# Editing a nanobody against UPF0102 protein COB46_09095

The target is UPF0102 protein COB46_09095, from a Rhodospirillaceae bacterium.

Target sequence: MTVSGRAKTSTKKRAQQRGRWAEVLARTMLKLKGHKILAKNYKTKVGEIDIITRKNNVIGFVEVKARRSEREAAEAISQHQKSRIERTAEHFMVHQPEHQNCDMRFDVALVTGPVSIHILYDAWRP

Starting nanobody, numbered sequentially along the chain: EVQLVESGGGVVQPGGSLRLSCVASRITSSIGLMAWYRQTPGNQRDWLATIKRDGTKSYADSVKGRFTVSRDNAKNTVYLQMNSLRPEDTALYYCRDRRRSYWGQGTLVTVSS

In silico complex, binder last:
């Protein structure tokens, strides 16, 4: 029995739990800021979006970034991740005729601690 | 920067047909989620149709069955085939890449006898 194998499994479980808490915190903060949550963990063949929101006439496609520190959270979303989110957002929009007069916006929720969260609205444009 | 140019508008009698085109230029990637809208003076733009890269489409109830959206990805072009035109279809028609806030200048369609 190797300590390394158990350490990797334990670290992976803690990272997974931080991710789940970060998504709960992000949805809670978005609701407090007046957003309606349209979907959570929206999955398609081409990708996944953590949170989809509506406030006024804007549909927000939110990526949740859960990191241990602000230094790690400052890392940019890769072009690959942006492309997958964008294609998944397109899938959502084509199947939602009631939102066709809304604008699309791509946001990031940066979570660096149990109650440390910052919403970066309009974090990138395709 | 991306430029969208609508064309194909004109004057047509009720019951007639027109085909609108929307050509994108100066694009760094293929056109994405594209949509058609129309606007009459003093009113907000109305959504008509949306088309995804793979050809998946949706339509507003007001034009379903009469209008058909299509695309030619090789030409970065989207089309709106308008059949059975009515006087209430008279408007300025716009295309849009839904991921961007950019609008073209529009093309005018007038349906009158």
């Amino acid at each position: 029995m190797t300590v390394s194998g158990r350490a990797k499994t334990s670290t992976k479980k803690r990272a997974q739990q931080r991710g789940r808490w970060a998504e709960v915190l992000a949805r809670t903060m978005l609701k407090l800021k007046g957003h309606k949550i349209l979907a959570k963990n929206y999955k398609t063949k081409v990708g996944e979006i953590d949170i989809i929101t509506r406030k006024n006439n804007v549909i927000g496609f939110v990526e949740v970034k859960a990191r241990r520190s602000e230094r790690e959270a400052a890392e940019a979303i890769s072009q690959h991740q942006k492309s997958r989110i964008e294609r998944t957002a397109e899938h959502f929009m084509v199947h939602q005729p009631e939102h066709q007069n809304c604008d699309m916006r791509f946001d990031v929720a940066l979570v660096t601690g149990p109650v440390s969260i910052h919403i970066l609205y309009d974090a990138w444009r395709p | 920067e991306v430029q969208l140019v609508e064309s194909g508008g004109g004057v047509v009698q009720p019951g007639g047909s027109l085909r609108l085109s929307c050509v994108a230029s100066r694009i760094t990637s293929s056109i994405g989620l594209m949509a058609w809208y129309r606007q009459t003076p003093g009113n907000q733009r109305d959504w008509l149709a949306t088309i995804k890269r793979d050809g998946t489409k949706s339509y507003a109830d007001s034009v379903k069955g009469r209008f058909t959206v299509s695309r030619d990805n090789a030409k970065n072009t989207v089309y709106l085939q308008m059949n059975s035109l009515r006087p209430e279809d008279t408007a300025l028609y716009y295309c849009r890449d839904r991921r961007r806030s950019y609008w073209g200048q529009g093309t005018l369609v007038t349906v009158s006898s």

All structures and binding effects described here are computed, and none has been measured.

Round 1. Valine in place of Lys57, in the nanobody's CDR2, is predicted to be neutral. The lysine only grazes the target's Val94, and the valine makes no lasting contact at all. Close by, the target's Val94 trades its contact with the binder's Thr56 for one with Ser58. Position 57 seems to contribute little, and the starting design remains the parent sequence, the best so far and the base for the next edit.

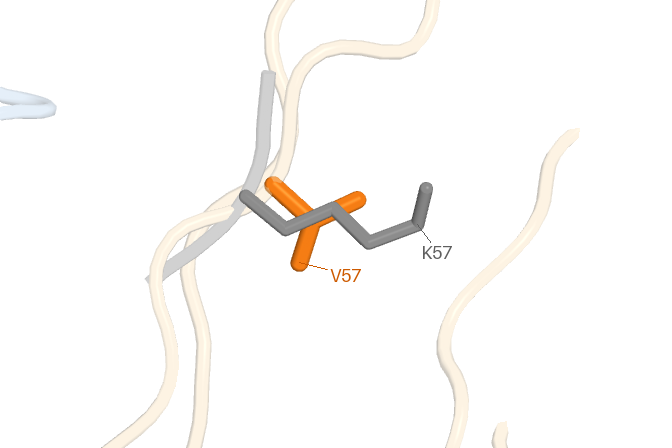
Valine in place of Lys57, with no target residue near enough to draw; close-ups show the old side chain in gray, the new one in orange and target residues in blue. In every panel, a dashed line is a polar contact in that particular model; the text follows the consensus of the predictions, so the two can differ.

Round 2. Arginine in place of Leu33, in CDR1, is predicted to be strongly deleterious. The leucine rests against Glu90 and Met93 on a target helix, whereas the variant has no reliable modelled placement. Although an arginine could in principle pair with a glutamate, a long, charged side chain is probably hard to fit into a spot suited to a compact, greasy one. Leu33 stays.

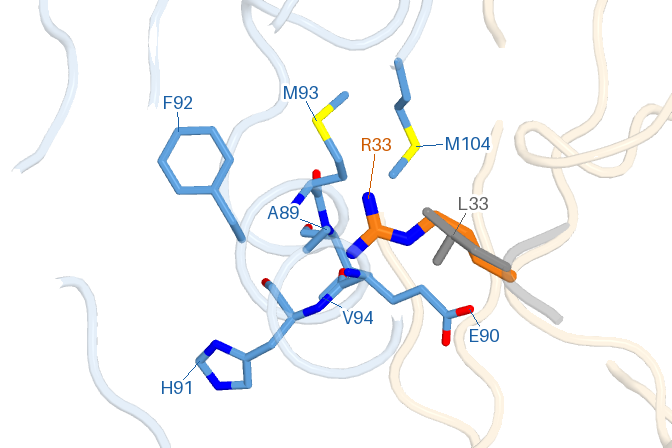
Arginine in place of Leu33, overlaid on the parent's pose, with target residues including Glu90, Met93, Val94 and Met104.

Round 3. With tyrosine in place of Arg99, in CDR3, predicted affinity holds about level. The arginine forms salt bridges with the target's Glu86 and Glu90 and lies against Glu90, Met104 and Pro126. Tyrosine keeps those three close contacts, adds the target's Phe106, and hydrogen bonds to Glu90 and the backbone of Glu86. A positive charge is apparently dispensable here when other interactions make up for it. With no clear gain, the parent sequence is unchanged.

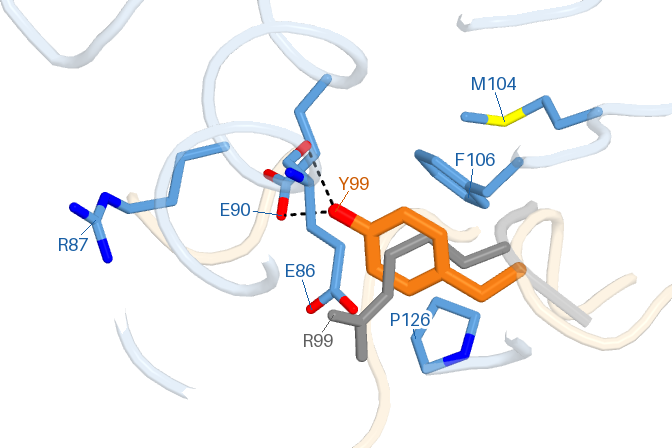
Tyrosine in place of Arg99, with the target's Glu86, Glu90, Met104, Phe106 and Pro126.

Round 4. Arginine in place of Lys52, in CDR2, is predicted to be harmful. The lysine lies against the target's Glu90 and Val94 without forming a salt bridge, while arginine touches His91 and Val94 and loses Glu90. The charge is the same, so shape is the likelier cause: the broad tip of arginine may sit less well on this stretch of helix. The edit is dropped.

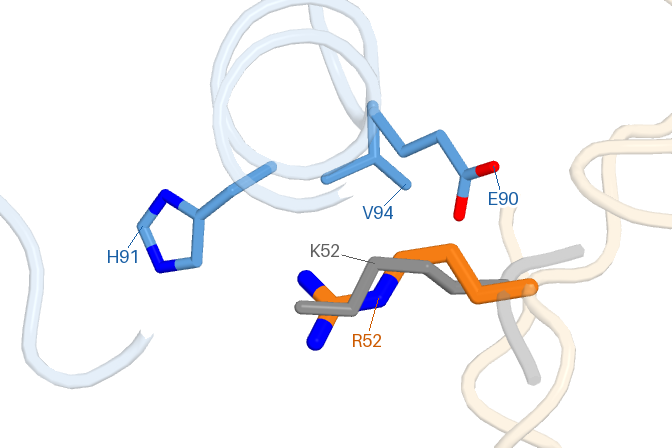
Arginine in place of Lys52, with the target's Glu90, His91 and Val94.

Round 5. Histidine in place of Leu33, together with histidine in place of Arg99, makes predicted affinity fall sharply. The parent's residues at these positions meet at the target's Glu90 and between them also cover Glu86, Met93, Met104 and Pro126. The variant cannot be placed on the target with confidence, so there are no new contacts to compare. Either edit or both could be responsible, and neither is kept.

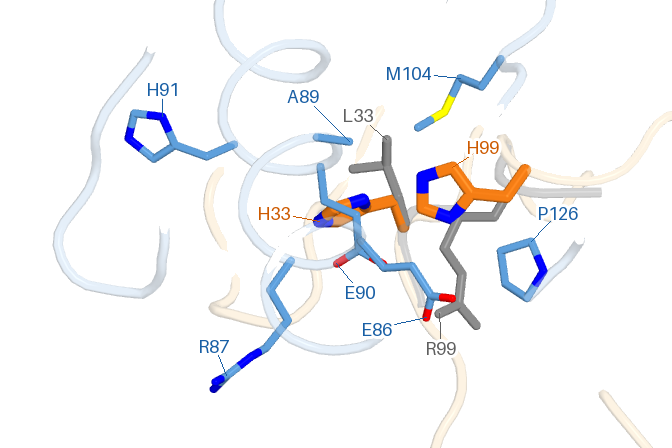
Histidines in place of Leu33 and Arg99, overlaid on the parent's pose, with target residues including Glu86, Glu90, Met104 and Pro126.

Round 6. Tyrosine in place of Lys52 is predicted to be very harmful. Of the lysine's two target partners, the ring keeps Val94 and loses Glu90, and the binder's Thr56 also comes away from Val94. As with arginine, a bulkier side chain gives up Glu90, which suggests limited room at this position. The parent sequence stands.

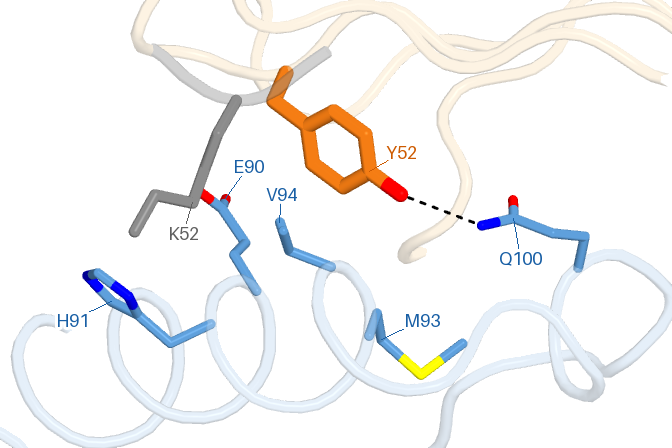
Tyrosine in place of Lys52, with target residues including Glu90, His91, Met93 and Val94.

Round 7. Predicted affinity falls steeply with aspartate in place of Ser58, in CDR2. The serine hydrogen bonds to the backbone of the target's Val94, and the variant finds no dependable binding position. A hydroxyl can donate a hydrogen bond to a backbone carbonyl, whereas a charged carboxylate cannot and would tend to be repelled. That is a plausible source of the loss, and Ser58 is retained.

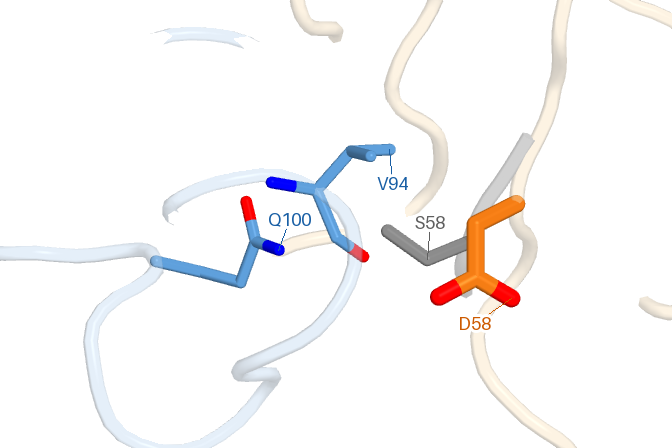
Aspartate in place of Ser58, with the target's Val94 and Gln100.

Round 8. Tryptophan in place of Ser58 is predicted to be deleterious. The large ring leans on the target's Val94 but does not reproduce the serine's backbone hydrogen bond. The binder's Leu33 also loses the target's Met93, and its Thr56 loses Val94, as though the added bulk disturbs the neighbors. Both replacements point to a preference for a small hydrogen bond donor, so serine stays.

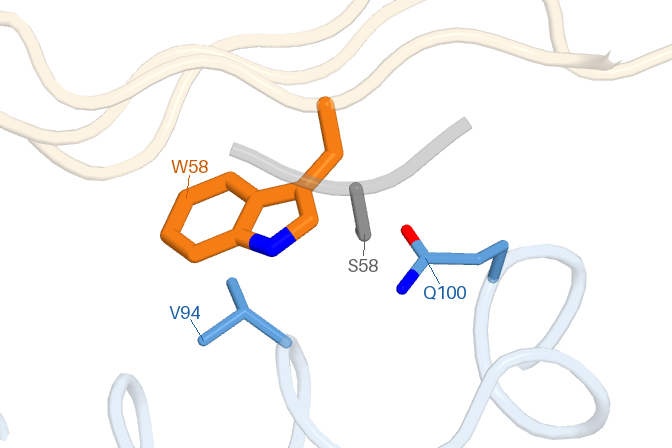
Tryptophan in place of Ser58, with the target's Val94 and Gln100.

Round 9. Lysine in place of Arg96, in CDR3, is predicted to be harmless, though no improvement. Both side chains form a salt bridge with Asp103 on a target strand, and in the variant the framework residue Trp47 gains a hydrogen bond to the target's Gln100. The two basic residues appear interchangeable here, and the parent sequence keeps its arginine.

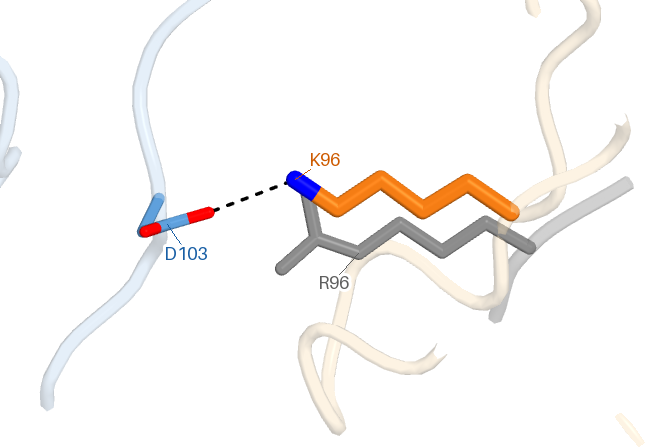
Lysine in place of Arg96, with the target's Asp103.

Round 10. Proline in place of Thr56, combined with aspartate in place of Ser58, is predicted to be highly deleterious. Both original CDR2 residues touch the target's Val94, and neither replacement holds a stable contact. The binder's Leu33 loses the target's Met93, and its Arg53 comes close to the like-charged target Arg87, although its Ser101 gains a contact with the target's Asp103. Aspartate alone already causes a large predicted loss in round 7, so the proline's own effect is unknown. Both edits are discarded.

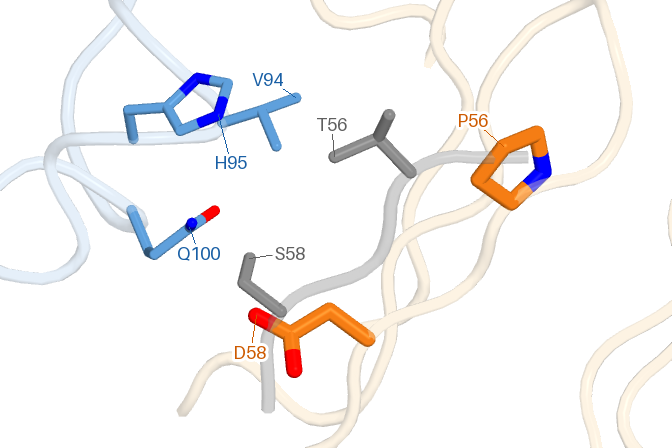
Proline in place of Thr56 and aspartate in place of Ser58, with the target's Val94, His95 and Gln100.

Round 11. Glycine in place of Arg98, in CDR3, brings a large fall in predicted affinity. The arginine lies along Gln100 in a target loop, hydrogen bonding to its side chain and to the backbone of Gln100 and Cys102. With glycine, no trustworthy arrangement of the complex emerges. Removing the side chain takes away both packing and hydrogen bonds, and may also loosen CDR3, so this round cannot say which matters most. The edit is not carried forward.

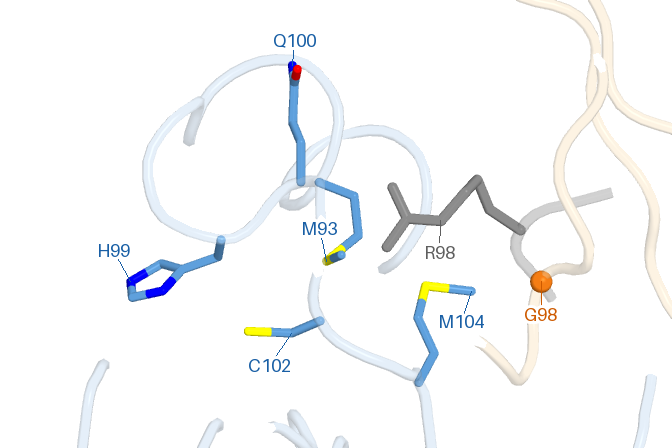
Glycine in place of Arg98, with target residues including Met93, Gln100, Cys102 and Met104.

Round 12. Asparagine in place of Leu33, paired with serine in place of Arg99, is predicted to be severely harmful. The modelled position of the variant is too uncertain for its contacts to be read. Small polar side chains would probably cover less of the target's Met93, Met104 and Pro126 than the originals do, but the two effects cannot be separated. The parent sequence is unchanged.

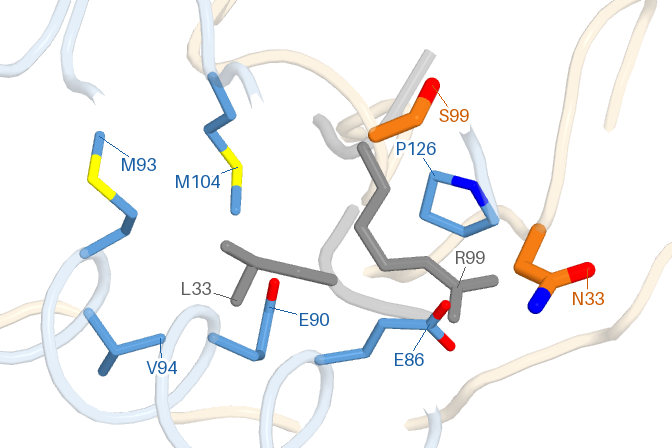
Asparagine in place of Leu33 and serine in place of Arg99, with target residues including Glu86, Glu90, Met93 and Met104.

Round 13. With proline in place of Leu33 and lysine in place of Arg98, predicted affinity falls a long way. The parent uses these positions to reach the target's Glu90, Met93, Gln100 and Cys102, while the variant has no convincing docked arrangement. Every variant lacking Leu33 has fared this way, which casts suspicion on the proline, though the lysine is not tested alone. Neither edit is kept.

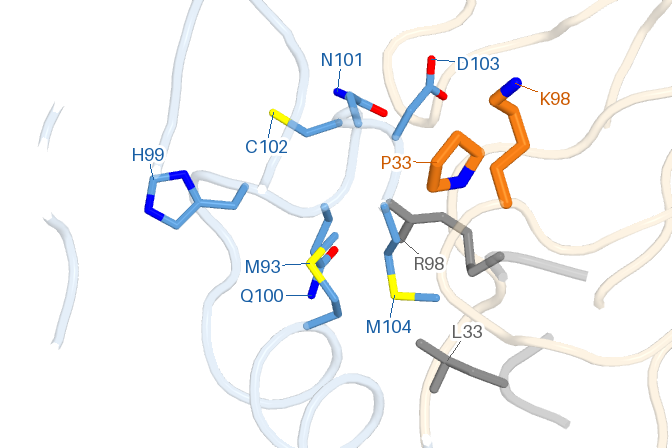
Proline in place of Leu33 and lysine in place of Arg98, with target residues including Met93, Gln100, Cys102 and Met104.

Round 14. Glycine in place of Arg96 is predicted to be strongly deleterious. Glycine cannot form the salt bridge to the target's Asp103, and the placement of the whole nanobody becomes uncertain. The cause could be the missing charge, or it could be the loss of a side chain that supports the base of CDR3. Arg96 stays.

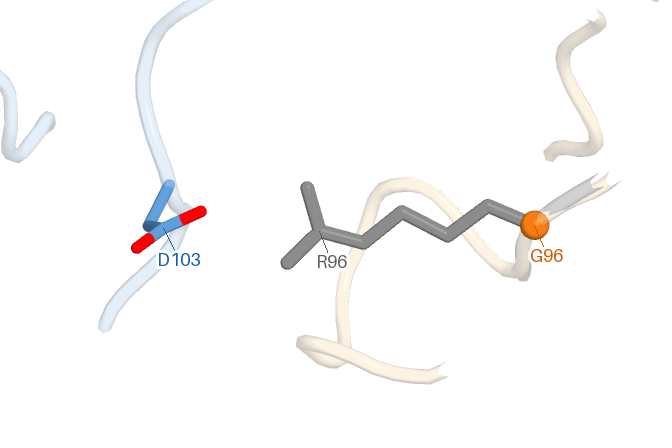
Glycine in place of Arg96, overlaid on the parent's pose, with the target's Asp103.

Round 15. Histidine in place of Arg96 is predicted to be neutral. The salt bridge gives way to a glancing contact with the target's Asp103, and the binder's Arg98 loses its packing and side-chain hydrogen bond with the target's Gln100. The contacts do not explain why this costs so little. Taken with lysine and glycine, the result suggests that having a substantial side chain at position 96 matters more than the salt bridge itself. The parent sequence again stays as it is.

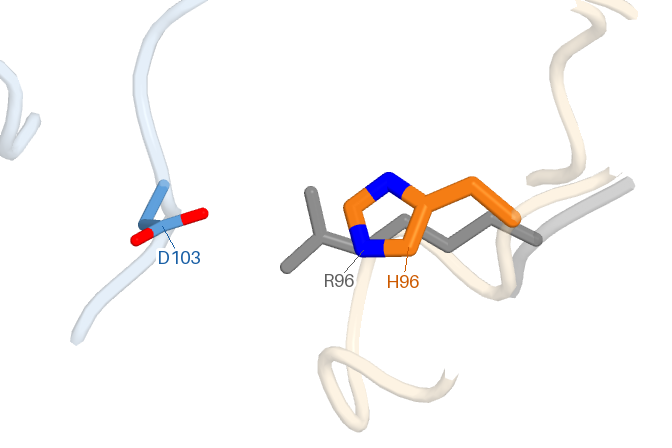
Histidine in place of Arg96, with the target's Asp103.

Round 16. Isoleucine in place of Lys52 is predicted to be beneficial. It keeps the lysine's contacts with the target's Glu90 and Val94 and adds His91. Elsewhere the binder gains hydrogen bonds from Asp54 to the target's His91 and from Ser101 to the target's Asp103, and its Ser58 settles against Val94. A compact, branched hydrophobic residue seems to fit this helix face better than lysine, arginine or tyrosine. Ile52 joins the parent sequence.

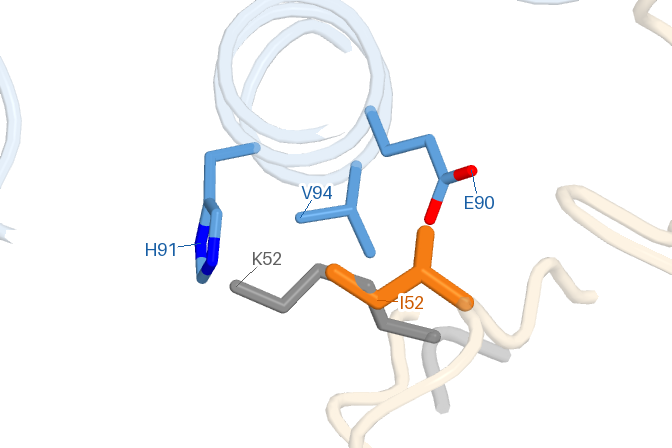
Isoleucine in place of Lys52, with the target's Glu90, His91 and Val94.

Round 17. Predicted affinity rises with methionine in place of Arg98. In the current parent, the arginine hydrogen bonds to the target's Gln100 side chain and to the backbone of His99, Gln100 and Cys102. Methionine gives up all of these and simply rests against Gln100. Meanwhile the binder's Arg96 gains a hydrogen bond to the target's Cys102 backbone, its Arg53 touches the target's Arg87, and its Arg99 lies against the target's Met104. Set beside glycine, this suggests that position 98 needs to fill space, and that an uncharged chain may do so more cheaply than a partly buried charge. Met98 is carried forward.

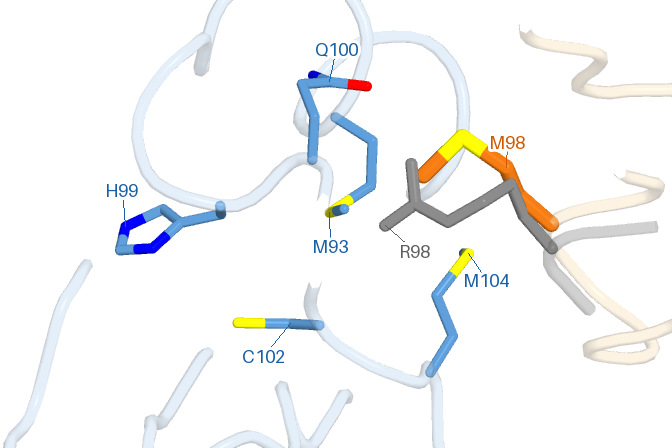
Methionine in place of Arg98, with the target's Met93, His99, Gln100, Cys102 and Met104.

Round 18. Isoleucine in place of Thr56, along with leucine in place of Arg99, is predicted to be helpful. Isoleucine keeps the threonine's contact with the target's Val94 while presenting a wholly nonpolar surface. Leucine gives up the arginine's salt bridge to the target's Glu86, retains Met104 and Pro126, and adds Glu90 and Phe106. The binder's Arg53 also comes to lie against the target's Glu90, and its Asp54 forms a salt bridge with the target's Arg87. Better hydrophobic matching is a reasonable explanation, but neither edit can be credited alone. Both enter the parent sequence.

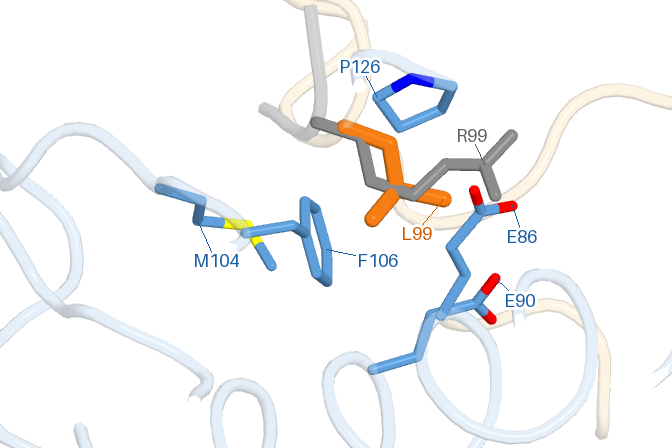
Leucine in place of Arg99, with the target's Glu86, Glu90, Met104, Phe106 and Pro126.

Round 19. Lysine in place of Arg53, in CDR2, is predicted to be neutral. The arginine lies against the target's Glu90 and forms a salt bridge with it, but also sits near the positive charge of the target's Arg87. Lysine keeps only the hydrogen bond from its own backbone to Glu90. Losing an attraction and a repulsion together may roughly cancel out, and the parent sequence keeps Arg53.

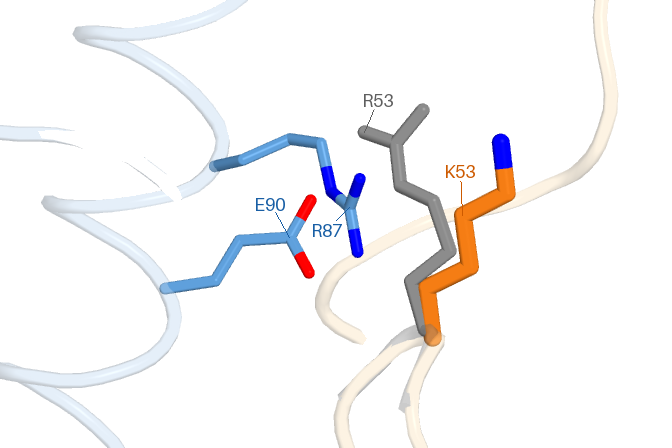
Lysine in place of Arg53, with the target's Arg87 and Glu90.

The best design overall is the one from round 18, carrying Ile52, Ile56, Met98 and Leu99. It is predicted to bind far better than the starting nanobody, and its interface is modelled with confidence.

Final sequence: EVQLVESGGGVVQPGGSLRLSCVASRITSSIGLMAWYRQTPGNQRDWLATIIRDGIKSYADSVKGRFTVSRDNAKNTVYLQMNSLRPEDTALYYCRDMLRSYWGQGTLVTVSS

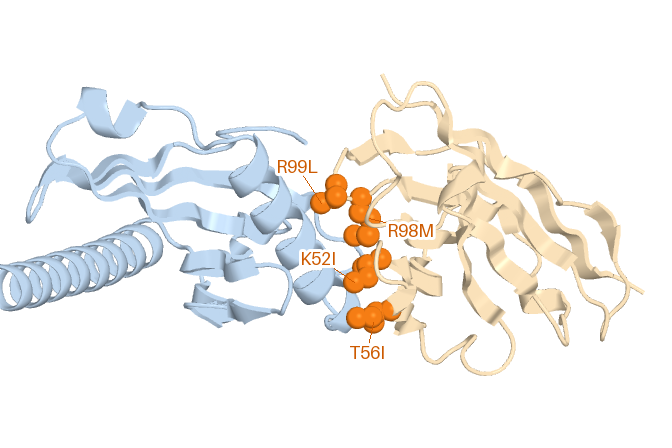
The whole final complex, with the target in pale blue, the binder in pale orange and the side chains that differ from the start as orange spheres.

For this target, the predictions favor moderately sized hydrophobic side chains at the center of the interface. The binder's Leu33 covers the target's Glu90, Met93 and Met104, and its Ile52 covers Glu90, His91 and Val94. A long, uncharged methionine at binder position 98 suits the target's Gln100. Favored as a pair are the binder's Ile56, against the target's Val94, and Leu99, against Glu90, Met104, Phe106 and Pro126.

Around that center, the predictions favor a small hydrogen bond donor at binder position 58, facing the target's Val94 backbone, and a sizeable side chain at 96, near the target's Asp103, where arginine, lysine and histidine all serve. The binder's Arg53 and Asp54 pair with the target's Glu90 and Arg87, though lysine does about as well at 53. Its Tyr37, Trp47 and Thr50 hold the target's loop around Gln100, but these three and Asp54 are never varied.

The predictions argue against arginine at binder position 33, where no variant lacking leucine fares well, and against arginine or tyrosine at 52, aspartate or tryptophan at 58, and glycine at 96 or 98. Even beside the target's glutamates, they tend to favor a close fit over a complementary charge.